The target is an OsmC family peroxiredoxin from Dictyostelium: MTTSCSSSAFKKGLEFGVPSLARSNKSTEYKDEEDKTNPEELVAAAHSSCFTMTLAGVLSAHNISAKEIDTKGTLTLSKNPTGFSVSSIHLNCSGKIPNLDEKKFKEYAEIAKKNCPMSKLFKDNCEITLSTNLIK

The starting design is an 87-residue minibinder: GDFDSKEDLKEMAKKIVAGAVDAFENGGDPEEMKKLLDDMEKVLDKGKGPPKLTKKMKELIKEAKDDPEMMAPIAAGAAAVMLLMMS

The predicted pose of the binder on its target:
């Protein structure tokens, strides 16, 4: 049995955020209800955020400042006899970057996917894929 | 017994997740987040999760402690994986 879930993260100016967590069922307030946190949605949000921040760092190392980066992470969970495992993760990344071409954007995003700390958890048994969309 | 210890581990894990989510959404004090990461490592040490994943989780925790900018999202993601391992 498999299920999928998605969460997003963004960078806008100097701000990083996770709009899907902020909007899901009033779970944005810590005191509201911890039990409403869906662990698989949280993994997706955290991976998307780690990727976005890593990509911002790669861009900064090349003197590029994105106006906006928006990443949607989609996880597929598989139920095994011993529990659940993350079988795939797709990162769909849109960047608003006026002075960059699509080929370079894809190249930098692939570096961020590889170097993202959360990606290290999943490399052995999880396919991690990437789509990029450059907006000038 | 082990059941009572397992129940205590789940309660500790829930508190760690709640703290990590708060830091992730609202920003957090790096020293408080390091304490959450230390507690997470204790939960992993006492848990019976897959050894290879547990080792990778500990490596991720160490990386998070050395990276204040990435600490909150890594802590949130690691805490969520920890909950999945315990479910």
């Amino acid at each position: 049995m498999t299920t999928s879930c998605s969460s997003s993260a963004f960078k806008k100016g100097l701000e990083f955020g996770v709009p899907s967590l902020a909007r899901s069922n009033k779970s944005t307030e810590y005191k509201d209800e911890e039990d409403k946190t869906n662990p698989e949605e949280l993994v997706a949000a955290a991976h998307s955020s780690c990727f976005t921040m890593t990509l911002a760092g790669v861009l900064s190392a090349h003197n590029i400042s994105a106006k906006e980066i928006d990443t949607k992470g989609t996880l597929t969970l598989s139920k095994n006899p011993t529990g659940f495992s993350v079988s795939s993760i797709h990162l769909n990344c849109s960047g608003k970057i006026p002075n960059l071409d699509e080929k370079k954007f894809k190249e930098y995003a692939e570096i961020a996917k590889k170097n993202c700390p959360m990606s290290k958890l999943f490399k052995d048994n999880c396919e991690i894929t990437l789509s990029t969309n450059l907006i000038k | 017994g082990d059941f009572d210890s397992k129940e205590d581990l789940k309660e500790m894990a829930k508190k760690i997740v709640a703290g990590a989510v708060d830091a992730f959404e609202n920003g957090g004090d790096p020293e408080e987040m390091k304490k959450l990461l230390d507690d997470m490592e204790k939960v992993l040490d006492k848990g019976k999760g897959p050894p290879k994943l547990t080792k990778k989780m500990k490596e991720l925790i160490k990386e998070a402690k050395d990276d204040p900018e990435m600490m909150a999202p890594i802590a949130a993601g690691a805490a969520a994986v920890m909950l999945l391992m315990m479910s």

The site is largely helical and hydrophobic. Binder helix 4 lies across target P39, L42, V43, C50 and M53, helix 3 covers target P117 and L121, and helix 1 reaches target L21. All structures and effects here come from comparing computed predictions, and none is measured. Each variant is built on the best design so far, called the reference, and changed positions are always the binder's.

## Variant 1: positions 18 and 70

We begin with A to G at position 18 and M to I at position 70. A18 has no steady target contact, while M70 rests on target C50, M53 and P117. Our model estimates that the pair greatly diminishes binding. I70 keeps only target P117, so lost reach may matter, though glycine could also weaken helix 1.

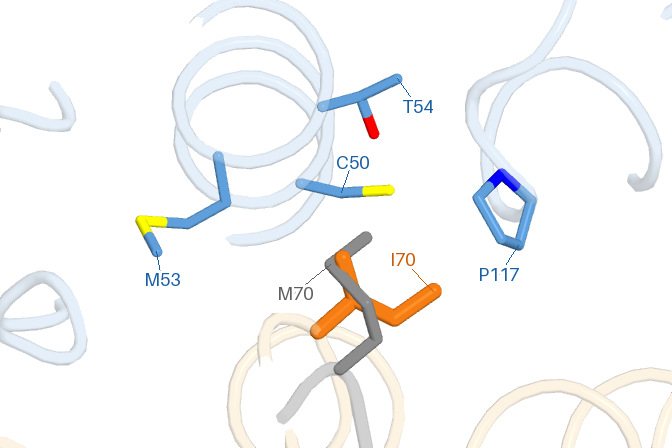
M to I at position 70, old side chain gray and new orange, with target C50, M53 and P117 in blue. Only one of the repeated predictions is pictured each time, with dashes for its possible hydrogen bonds; the description keeps to bonds found in a majority of the models.

## Variant 2: positions 82 and 84

Next come M to Q at position 82, off the interface, and L to I at position 84, against target P39. The computed verdict is sharply reduced binding. I84 adds target E40, but the binder shifts and loses contacts elsewhere. Either change could be responsible.

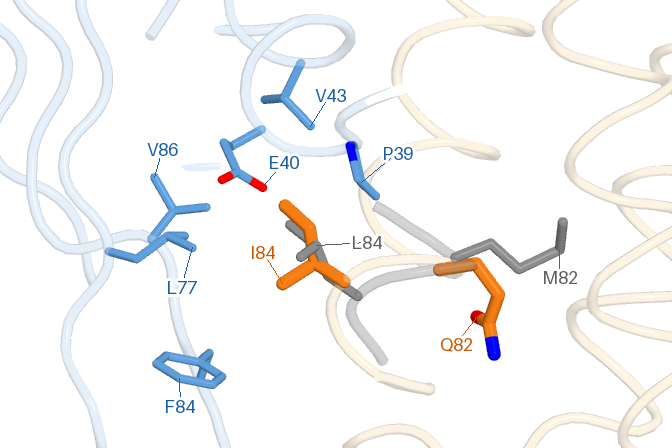
L to I at position 84 and M to Q at position 82, with target P39 and E40.

## Variant 3: positions 76 and 84

A to I at position 76, which touches target L42, accompanies L to I at position 84, which touches target P39. With both, predicted affinity stays about put. I76 adds target L21 and I84 adds target L77 and F84, but helix 1 loses some packing, perhaps cancelling the gains.

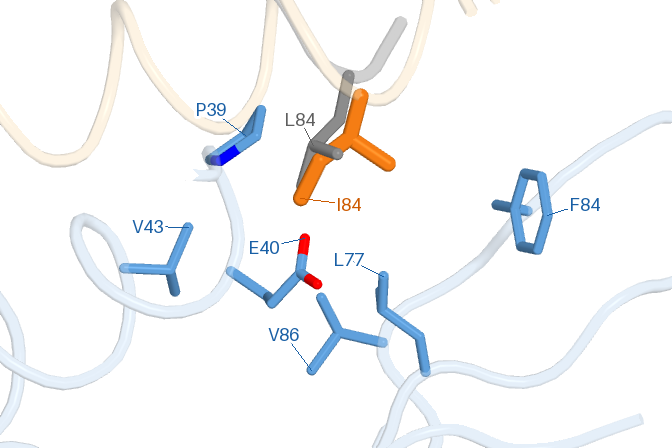
L to I at position 84, with target P39, L77 and F84.

## Variant 4: positions 18 and 80

A to D at position 18, off the interface, joins A to M at position 80, where alanine nestles against target P39, L42 and V43. For this pair, modelled binding is far lower. M80 loses target V43 despite its size. It may not fit, or aspartate may destabilize helix 1.

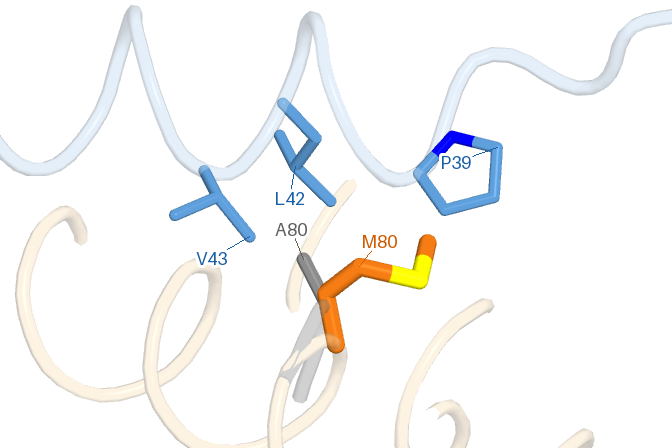
A to M at position 80, with target P39, L42 and V43.

## Variant 5: positions 24, 56 and 60

The changes are F to M at position 24, K to N at position 56 and L to V at position 60. F24 covers a broad patch including target V18, L21 and L42. K56 touches target L121 and forms a salt bridge with target D124, while L60 meets target P117 and L121. Once these changes are in, expected affinity is higher, and this becomes the reference.

N56 hydrogen-bonds to the backbone of target K120, L121 and K123, V60 adds target K120, and M24 keeps only target L21. Binder L84 also gains a backbone hydrogen bond with target F84. Asparagine's short amide plausibly anchors helix 3, but no single change can take the credit.

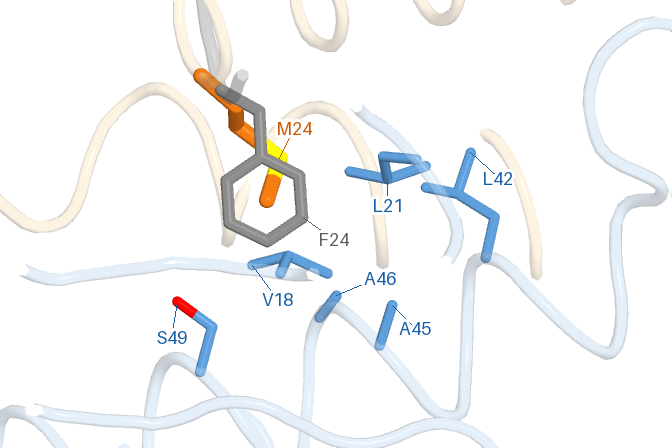
F to M at position 24, with target V18, L21 and L42.

## Variant 6: positions 26 and 81

N to R at position 26, off the interface, comes with V to A at position 81, now against target V43 and F122. The design is predicted to bind about as well as the reference. A81 only grazes those residues, but binder L53 picks up target F122, possibly compensating.

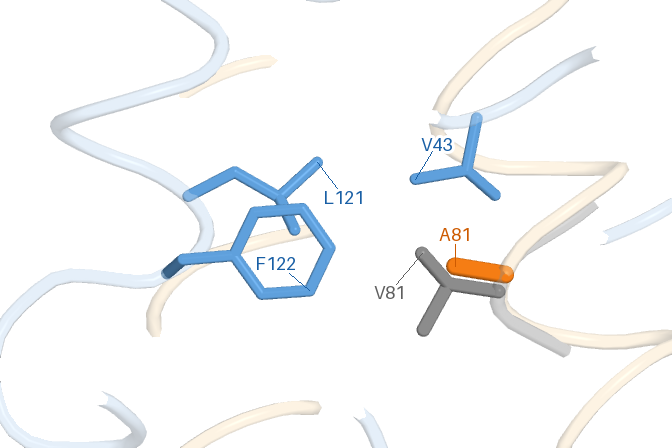
V to A at position 81, with target V43 and F122.

## Variant 7: positions 25, 76 and 84

Here we have E to P at position 25, A to I at position 76 and L to R at position 84. E25 skims target L21 and A22, A76 meets target L42, and L84 contacts target P39 and F84. Our model estimates diminished binding. R84 forms a salt bridge with target E40 but loses target P39 and the backbone bond to target F84. That trade may be costly, as may proline in helix 1.

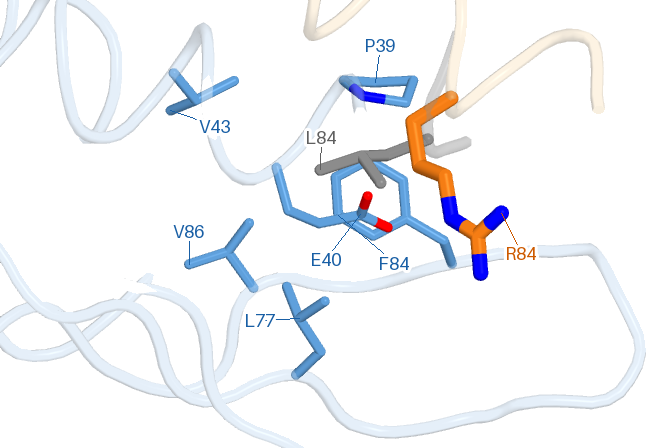
L to R at position 84, with target P39, E40 and F84.

## Variant 8: positions 69 and 80

E to F at position 69, which brushes target M53, pairs with A to D at position 80, against target P39 and L42. The predicted verdict is greatly reduced binding. F69 settles on target M53, D80 meets target L42 and V43, and the binder moves. Burying a carboxylate among hydrophobic side chains is a likely cost.

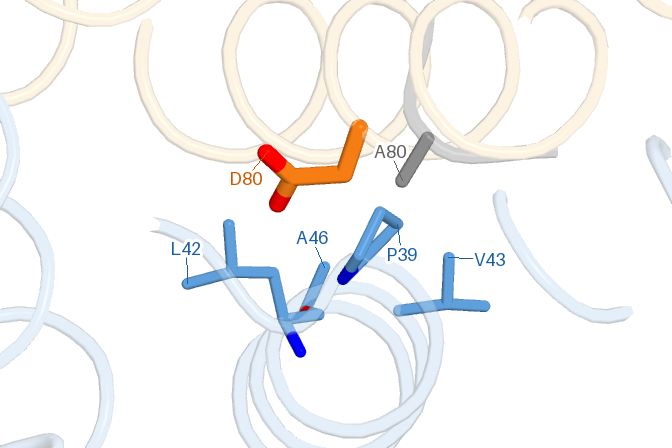
A to D at position 80, with target P39, L42 and V43.

## Variant 9: positions 24, 56 and 76

This variant has M to Y at position 24, N to A at position 56 and A to G at position 76. The old residues engage target L21, the backbone around target L121, and target L42, respectively. Affinity is expected to fall steeply. Y24 adds target V18, but A56 cannot make asparagine's hydrogen bonds and G76 hardly reaches target L42. Both losses may contribute.

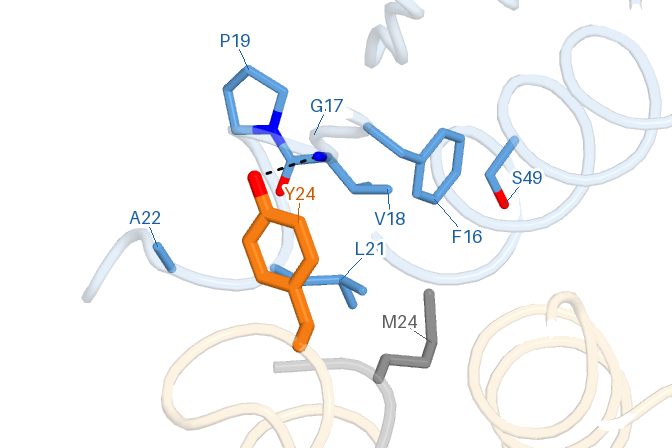
M to Y at position 24, with target V18 and L21.

## Variant 10: positions 76 and 81

A to I at position 76, on target L42, joins V to L at position 81, on target V43 and F122. For this pair, predicted binding is higher, and both changes pass into the reference. I76 spans target L42 and A46, while L81 keeps target F122. Larger aliphatic groups may fill this hydrophobic surface better, even though binder E63 loses its salt bridge with target K120. I76 brings no net gain in earlier combinations, so context probably matters.

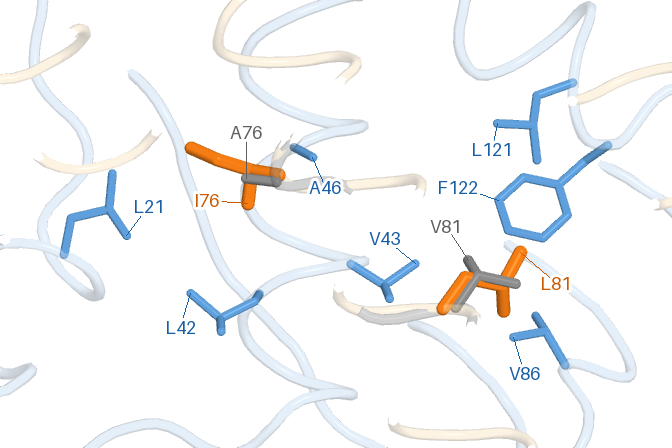
V to L at position 81 and A to I at position 76, with target L42, A46 and F122.

## Variant 11: positions 70 and 84

M to Y at position 70, on target C50, M53 and P117, accompanies L to I at position 84, now on target E40 and F84. Once both are in, computed affinity is essentially unchanged. Y70 keeps its packing and hydrogen-bonds to target T54, and I84 gains target P39 and L77. Lost hydrogen bonds to the backbone of target G83, F84 and K120 may offset this.

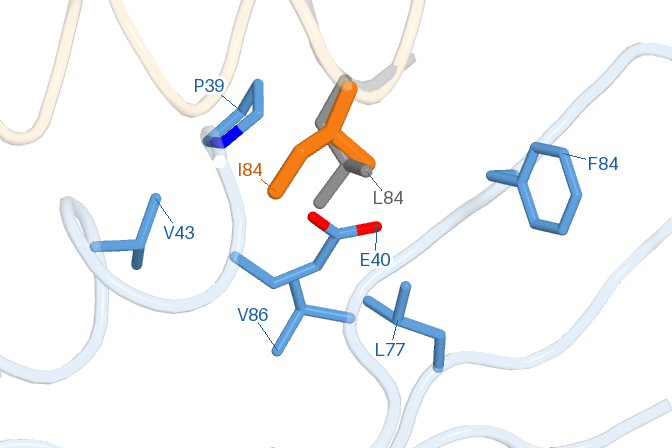
L to I at position 84, with target P39, E40 and L77.

## Variant 12: positions 30, 69 and 79

The changes are P to V at position 30, E to M at position 69 and A to G at position 79. Of the old residues, only E69 reaches the target, grazing its M53. The result is predicted to bind much like the reference. M69 lies against target F16 and M53, while binder N56 loses its bond to target K120, perhaps an even trade.

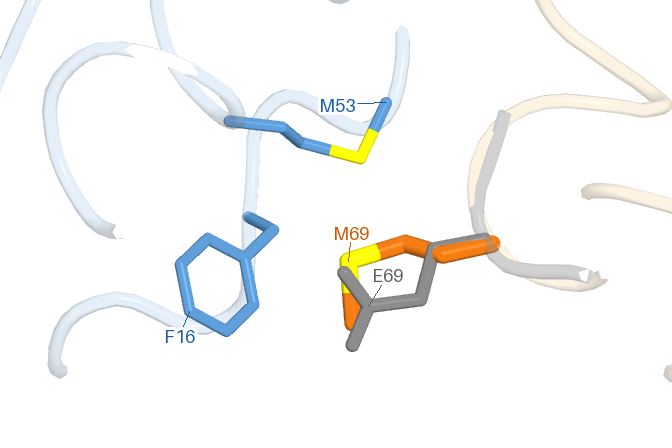
E to M at position 69, with target F16 and M53.

## Variant 13: positions 69 and 84

E to M at position 69, near target M53, now pairs with L to I at position 84, on target E40 and F84. Our model estimates no real change in binding. M69 engages target M53 and I84 adds target P39 and L77, but the same backbone bonds disappear as in variant 11, possibly balancing the added packing.

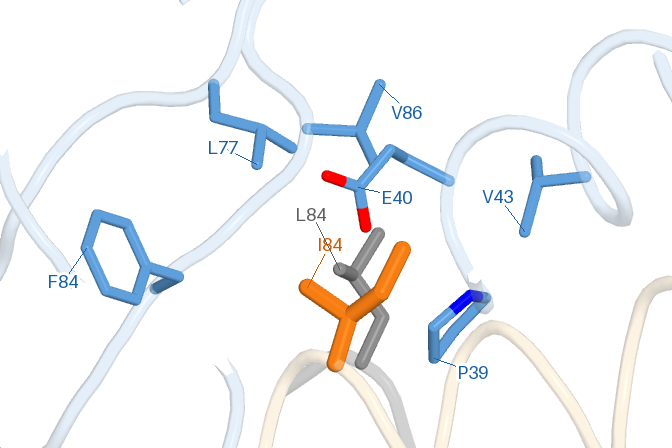
L to I at position 84, with target P39, L77 and F84.

## Variant 14: positions 70 and 81

M to F at position 70, on target C50, M53 and P117, comes with L to Y at position 81, on target F122. The modelled verdict is roughly unchanged binding. F70 preserves methionine's contacts, and Y81 extends to target S85 and V86, hydrogen-bonding to the latter's backbone. Both sites appear to accept a ring, though binder S87 loses its bond to target G83.

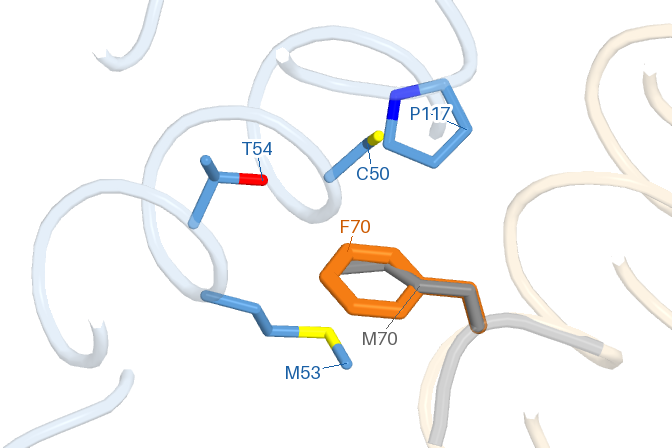
M to F at position 70, with target C50, M53 and P117.

## Variant 15: positions 70 and 80

M to Y at position 70, on target C50, M53 and P117, joins A to L at position 80, on target P39 and L42. Affinity is expected to drop sharply. The binder cannot be placed reliably, so there are no new contacts to read. Since variant 11 tolerates Y70, crowding by L80 is the likelier cause.

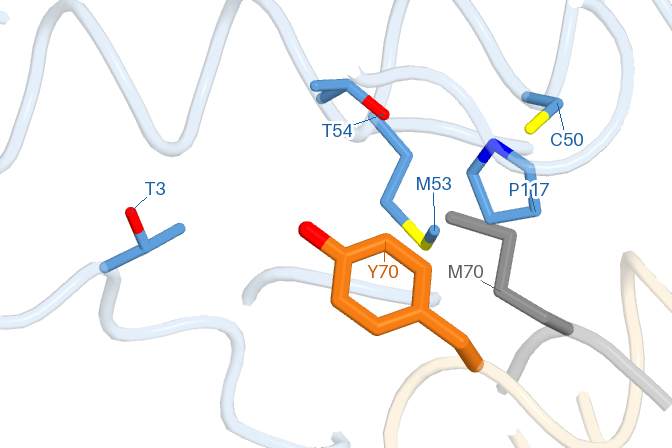
M to Y at position 70, with target C50, M53 and P117.

## Variant 16: positions 69, 70 and 84

This combines E to M at position 69, M to Y at position 70 and L to I at position 84. E69 skims target M53, M70 covers target C50, M53 and P117, and L84 meets target E40 and F84. Predicted binding is about steady. M69 rests on target M53, Y70 bonds to target T54 and I84 adds target P39, while backbone bonds are again lost. Set beside variant 13, the tyrosine seems to add little.

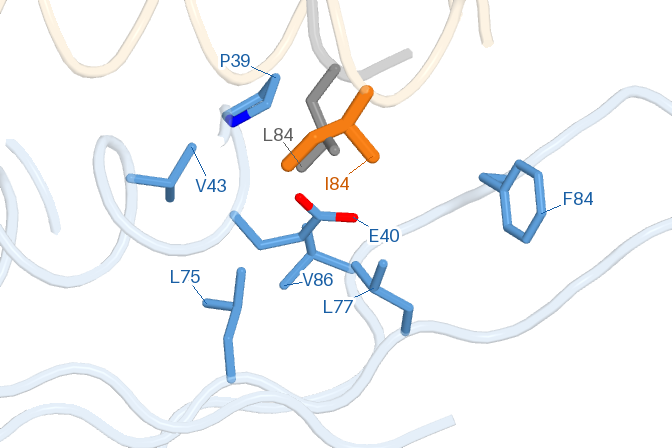
L to I at position 84, with target P39, E40 and F84.

## Variant 17: positions 19, 80 and 84

G to N at position 19, off the interface, accompanies A to W at position 80 and L to M at position 84. A80 touches target P39 and L42, and L84 target E40 and F84. With these changes in, predicted affinity is lower. The binder shifts, W80 reaches target V86 and F122, and M84 has no stable contact. The bulky indole may lever helix 4 out of place.

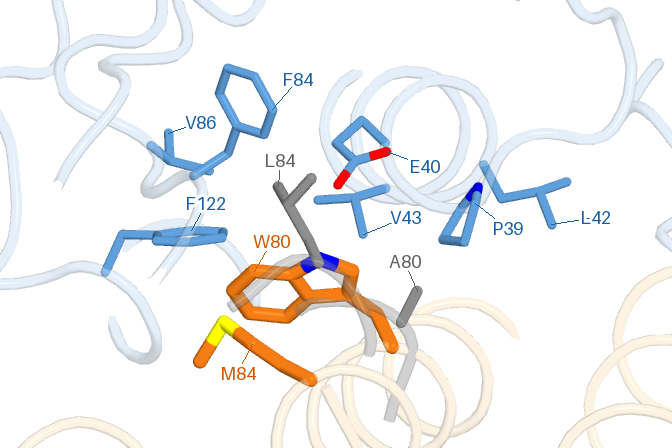
A to W at position 80 and L to M at position 84, with target P39, V86 and F122.

## Variant 18: positions 81, 84 and 87

Here we have L to N at position 81, L to I at position 84 and S to Q at position 87. L81 touches target F122, L84 meets target E40 and F84, and S87 shares a backbone bond with target G83. The design is predicted to bind about as well as the reference. N81 retains target F122, I84 adds target P39 and L77, and Q87 leans on target F84. New packing may make up for lost backbone bonds.

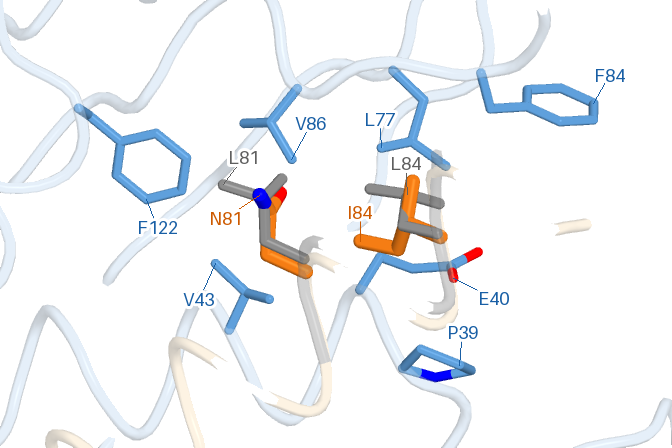
L to I at position 84 and L to N at position 81, with target P39, F84 and F122.

## What the target wants

The best design is variant 10, predicted to bind far better than the start, with a confidently modelled interface. It carries M24, N56, V60, I76 and L81: GDFDSKEDLKEMAKKIVAGAVDAMENGGDPEEMKKLLDDMEKVLDKGKGPPKLTKNMKEVIKEAKDDPEMMAPIAIGAAALMLLMMS

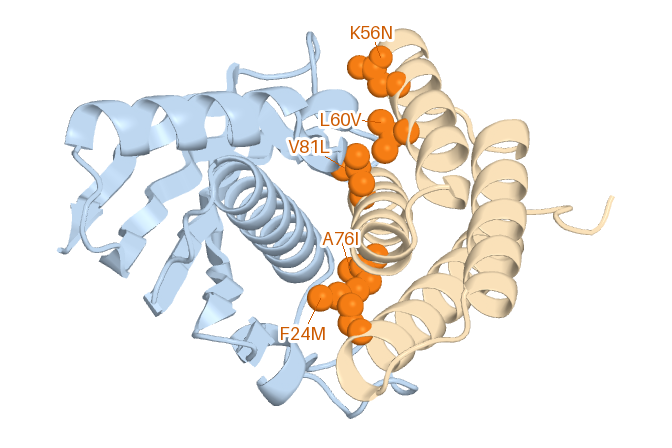
The final complex, target pale blue and binder pale orange, with side chains that differ from the start as orange spheres.

The predictions favor a hydrophobic face edged by hydrogen bonds to the target's backbone. On helix 3, that means a short amide at position 56, with nonpolar L53, M57 and V60 around target L121. On helix 1, methionine at position 24 suffices to cover target F16 and L21.

On helix 4, they favor methionine or an aromatic at position 70 to span target C50, M53 and P117, isoleucine at 76 against target L42 and A46, and a small alanine at 80 against target P39 and L42. Leucine at 81 suits target F122, although that position is permissive. Binder L84 and S87 secure the end through backbone bonds to target F84 and G83, and variants with isoleucine at 84 or extra packing at 69 bring no net gain.

The predictions argue most consistently against bulk or charge at position 80, and more tentatively against removing the amide at 56 or shortening the reach of 70. Because the changes come in groups, these preferences for single positions remain inferences.